# Reading a minibinder's interface with a phosphohydrolase

An arginine stands out at this site on a phosphohydrolase from Alphaproteobacteria, offering a binder both a charged tip to pair with and a long stem to lie against. Here, variants of a 90-residue helical minibinder were ranked against that site. All structures and effects on binding were computed, and none was checked by experiment.

Target sequence: MTPDQSLLLLGLAPAITRRWLARLNEPQRHYHTRAHVEAMLANLPPADATREMIAAIWLHDIVYDPKASDNEELSAKVAQQDLAGSDIAIASVVELILGTKRHEPGSETQNLLNDLDLGILGASTPAYARYAHQIRLEYAHVPTPQYHAGRAAVLRAFDQKQIFQTERFAHLEERAHKNLRAEIARLQ

Starting binder: SLVNKDILKFLDLHEEQLNEWRDEMAEKFYQHMKKAIDRIRELIKNGASLREISDAFKNALLPDKELEKSGPKAVEFQYTFAIGTKLYKI

Predicted complex (target, then binder):
């Protein structure tokens, strides 16, 4: 679904959604921008396009500070504030957002959101390379040796588990592991 | 494990930086971070999960007001050290 269609379905005041778009344009964001949200929406099946799922996609990274450790918790708080007074099931949106912190398997809905969020790992070689570069830019404050060690730890942790939990994304599993291993090799 | 080796290398690099900047930060901050690094090493040695290790990184971080009082090198150190809270985040 398109971004405009998704926001129309939410039926929220334009002032709320304008703030979301402005926040997704913040200068510290290189990967975690509006484009990340739009990619998730483009891969969202129409049958799963509930207002709760659409809200979770828009809001799961709405607070993004690479220097902070509580981005998902703060993003869930924005959901509580900005969805207040709507008929959207806010508790469901909050749970979905919090689950994107660790991407642990859960409900079918949570598994789909996590797979949409992690879909970039199974991308083409050029798309993955662009993503990896964008993440490096978000962590520009970290010296390269420390970044390489920390990034390698994250990527190895993903490489040691099943990345995708839904049948829709199962075809990306092998490519995702190849992408992770290629980056790990470059980080050595 | 290879994940643990990467985390230990991360800790070694940060300990080197902490020692290099010791005279440019509050002594209380230096001692606090030294203890935190040693505690995380012990957790790894004892087979702690990535969640436990990540939580230990998070628990080591000072609030902004206390951090700013420790000096600009302490601020810079903590912001790079905090990447350890994200061992599960893409």

That arginine is the target's R102. Each mutant carried one binder mutation and was compared with the reference, meaning the best design so far, initially the starting binder.

## L13→M

In the binder's first helix, L13 rested against target P145 and Q146. Methionine underperformed by a wide margin in silico. It touched the same residues, and binder F10 even gained contact with target A149, so the contacts alone did not explain the drop. Perhaps the more flexible chain fitted less snugly.

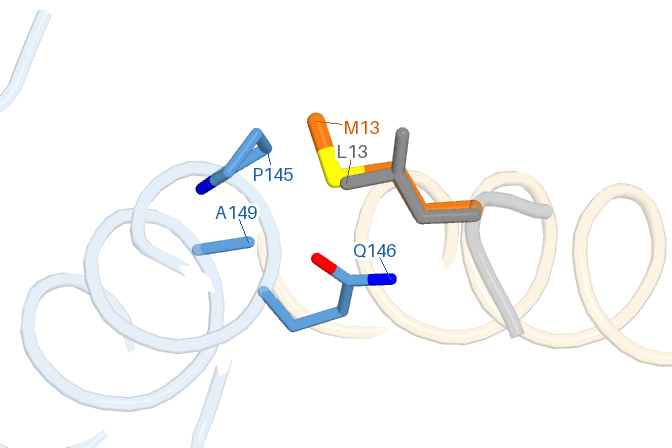
L13→M near target P145, Q146 and A149, with the old side chain gray, the new one orange and target residues blue. The close-ups each come from a single predicted structure, whose polar contacts are dashed; the text follows the consensus of the predictions, so the two can differ.

## D55→Q

D55, in binder helix 3, formed a salt bridge with target R102. The glutamine mutant performed about as well as the reference. Q55 had no lasting target contact, suggesting that the bridge contributed little overall.

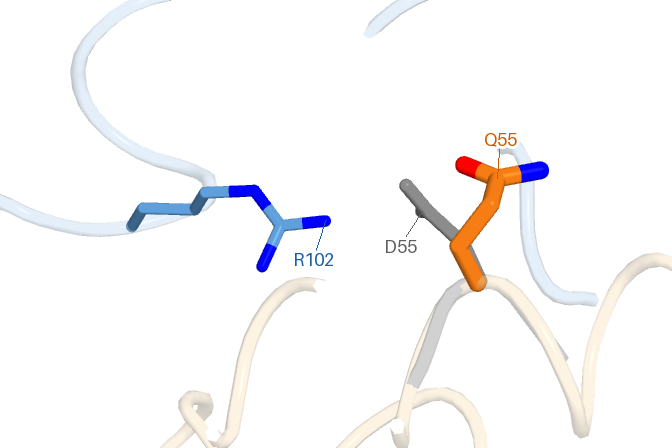
D55→Q beside target R102.

## S54→A

The binder's neighboring S54 only grazed target R102. Alanine left the prediction essentially unchanged. It made no stable contact with the target, and the lost hydroxyl had probably been doing little.

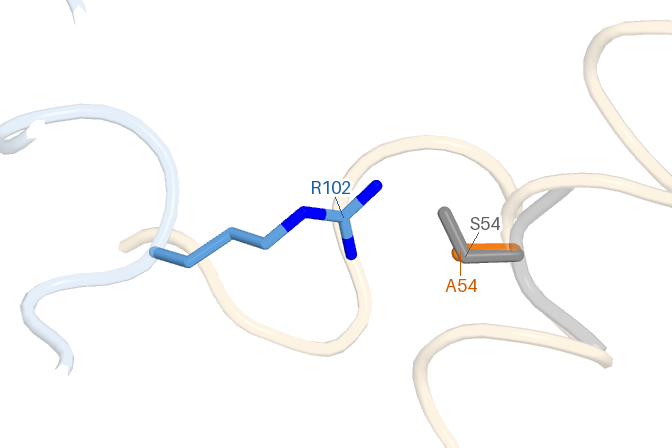
S54→A with target R102.

## R51→Y

Also in binder helix 3, R51 formed a salt bridge with target E104 while lying against the similarly charged R102. Tyrosine came out level in silico. It touched both residues and hydrogen-bonded to E104, so relief from repulsion may have offset the lost bridge.

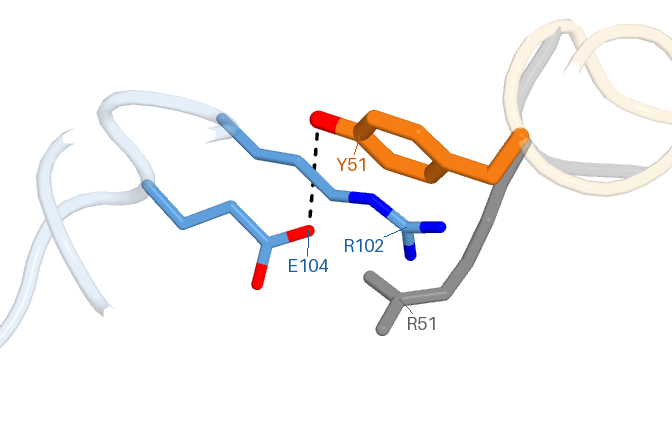
R51→Y alongside target R102 and E104.

## L50→Y

L50, in the same binder helix, just brushed target A157. Swapping in tyrosine made no appreciable difference. Y50 settled against A157 and hydrogen-bonded to target Q160, but such peripheral bonds may gain little over bonds to water.

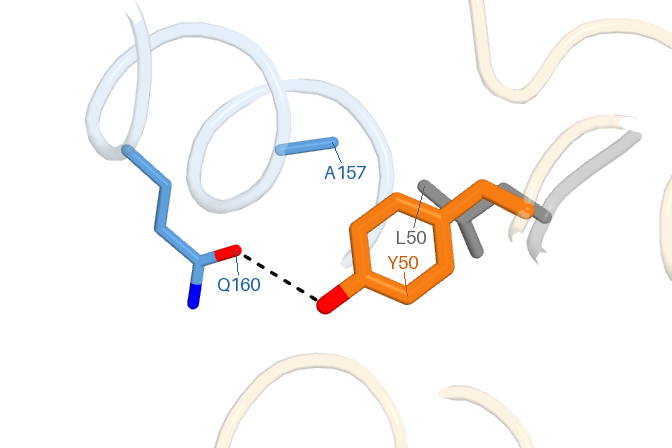
L50→Y near target A157 and Q160.

## L13→V

This mutation put a shorter, beta-branched residue where binder L13 met target P145 and Q146. In silico, the mutant fell far below the reference. As with methionine, both contacts persisted and binder F10 reached target A149. The two results suggested that leucine's particular shape mattered more than hydrophobicity alone.

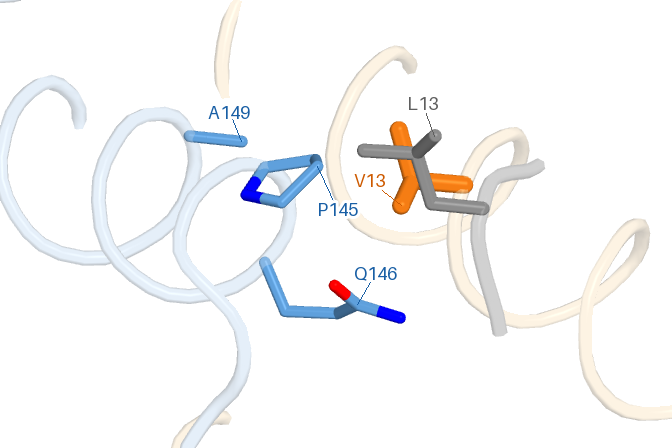
L13→V with target P145, Q146 and A149.

## D6→Y

In binder helix 1, D6 lay against target A152 and A153 and formed a salt bridge with R156. The tyrosine mutant roughly matched the reference. Its ring touched those same residues and its hydroxyl bonded to target Q188, while binder F10 picked up target A149. These additions may simply have replaced what the charge pair provided.

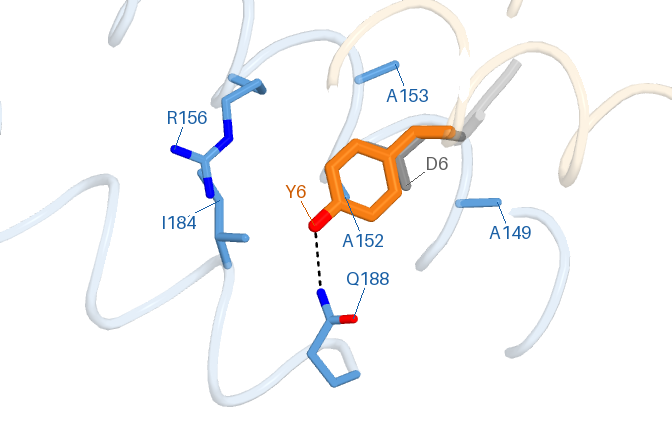
D6→Y among target A152, A153, R156 and Q188.

## K9→E

Further along that helix, binder K9 leaned on target A149. Reversing its charge had little predicted effect. E9 kept the contact, which probably depended on the side chain's carbon stem more than its tip.

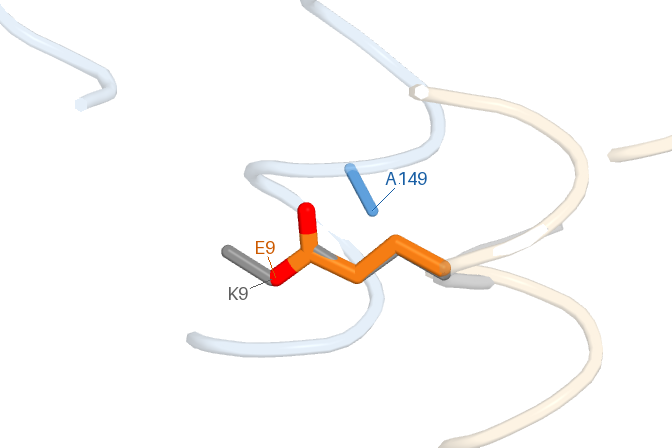
K9→E beside target A149.

## T80→M

T80, in binder helix 5, sat against the target loop residues V142 and P143. Methionine neither outperformed nor underperformed in silico. M80 retained only P143. Elsewhere, binder Y79 gained a backbone hydrogen bond to target H141 and binder I83 reached target Y147, while binder F10 lost target Q146. The gains and losses plausibly canceled.

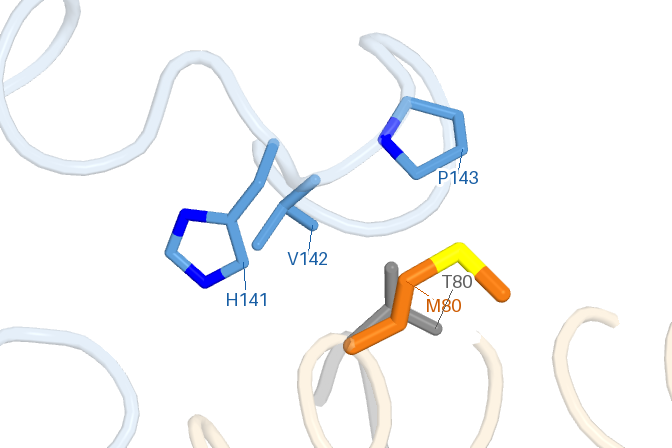
T80→M next to target H141, V142 and P143.

## K9→F

An aromatic ring next replaced binder K9, the lysine resting on target A149. This mutant underperformed in silico. F9 scarcely reached A149, although its binder neighbor F10 now touched it. Since glutamate was tolerated, this position may suit a flexible, polar side chain better than a rigid, oily one.

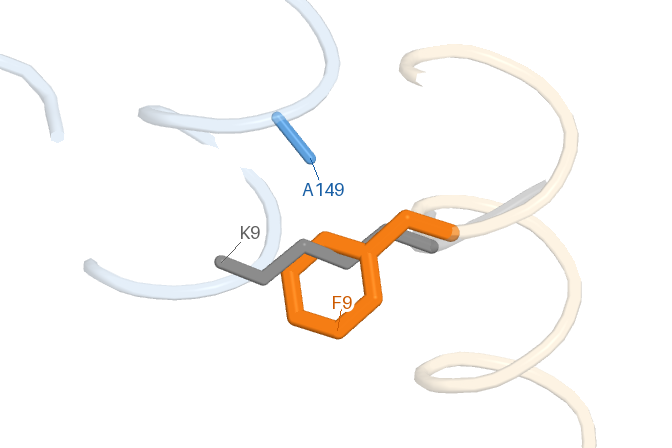
K9→F with target A149.

## K89→R

In the binder's terminal loop, K89 formed salt bridges with target D61 and E72 and a hydrogen bond to the backbone of target T100. Arginine was on a par with the reference. It preserved the bridges but lost the hydrogen bond, hinting that positive charge was what mattered to this acidic patch.

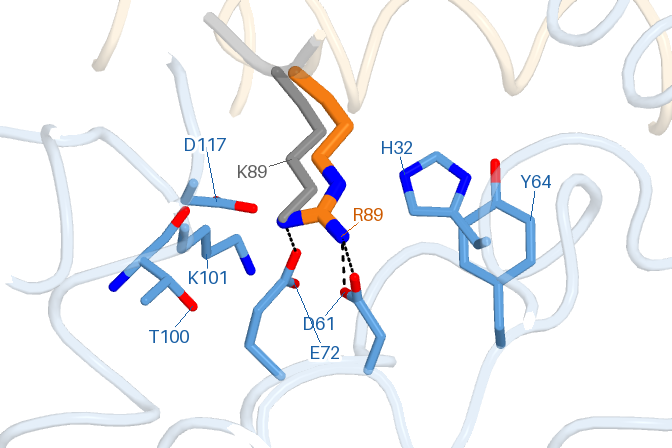
K89→R amid target residues including D61, E72 and T100.

## Y88→F

Y88, in the same binder loop, lay across target K101 and R102. Without its hydroxyl, the mutant outperformed the starting binder in silico and became the new reference.

F88 stayed against R102, gave up K101 and used its backbone to hydrogen-bond to target H103. Binder K58 also gained a salt bridge with target E73. Removing the hydroxyl may have let the loop settle into a more favorable position.

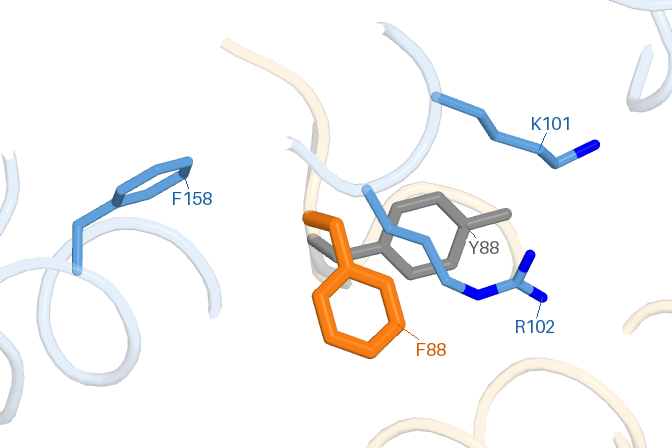
Y88→F near target K101, R102 and F158.

## L2→E

With F88 carried forward, the next mutation altered binder L2, which touched target R156 from helix 1. The computed result hardly moved. E2 still lay against R156 but formed no salt bridge, and binder I90 lost contact with target Y131. Merely placing opposite charges close together was apparently not enough.

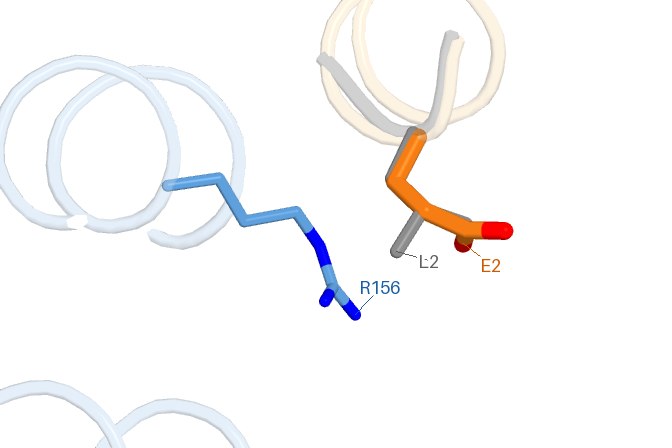
L2→E beside target R156.

## Y79→F

In binder helix 5, Y79 rested on target K67. Phenylalanine here underperformed the reference in silico. The ring still met K67, leaving no clear explanation in the contacts. The hydroxyl may have suited the polar surroundings of that lysine.

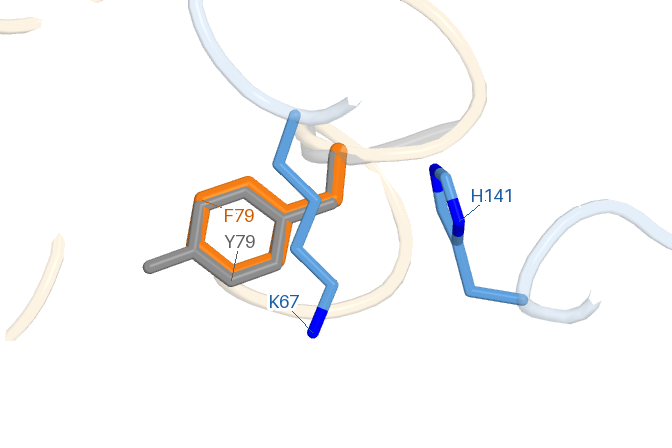
Y79→F with target K67 and H141.

## I83→F

One helical turn along, binder I83 touched target Y139. The phenylalanine mutant greatly outperformed the reference in silico and took its place.

F83 kept Y139 and extended to target V142, Y147 and G150. Binder K58 also gained target S69 and binder K89 gained target H32, while binder K86 lost target P66. The larger ring probably filled a partly aromatic hollow that isoleucine had left open.

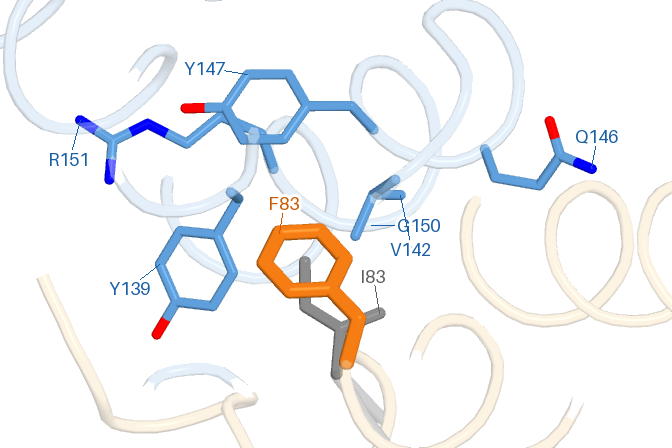
I83→F among target Y139, V142, Y147 and G150.

## The design with Y88→F and I83→F

The best design combined these two mutations. It far outperformed the starting binder in silico, and its interface was predicted with confidence.

Final binder: SLVNKDILKFLDLHEEQLNEWRDEMAEKFYQHMKKAIDRIRELIKNGASLREISDAFKNALLPDKELEKSGPKAVEFQYTFAFGTKLFKI

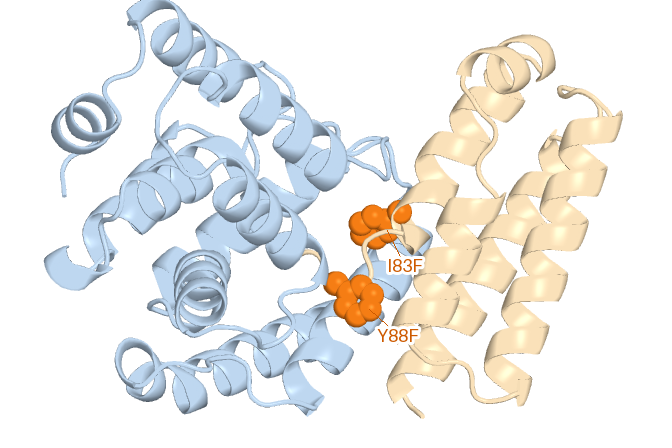
The final complex, with the target pale blue, the binder pale orange and the side chains from Y88→F and I83→F as orange spheres.

## What this target wants from a binder

The predictions favored closely fitting hydrophobic side chains: phenylalanine at binder position 83 against target Y139 and Y147, phenylalanine at 88 against target R102, and leucine at 13 against target P145 and Q146. Binder position 79 did better with tyrosine, so removing a hydroxyl was no general recipe.

At binder position 89, either lysine or arginine paired with target D61 and E72. Binder F10 and I90 also sat in the modeled interface, the latter against target L118, L121 and F158, but neither was varied.

The models argued against methionine or valine at binder position 13 and phenylalanine at 9 or 79. They were largely indifferent to the mutations tried at 2, 6, 50, 51, 54, 55 and 80, even where polar bonds came or went. Among these variants, predicted binding appeared to depend most on side-chain shape at a few positions.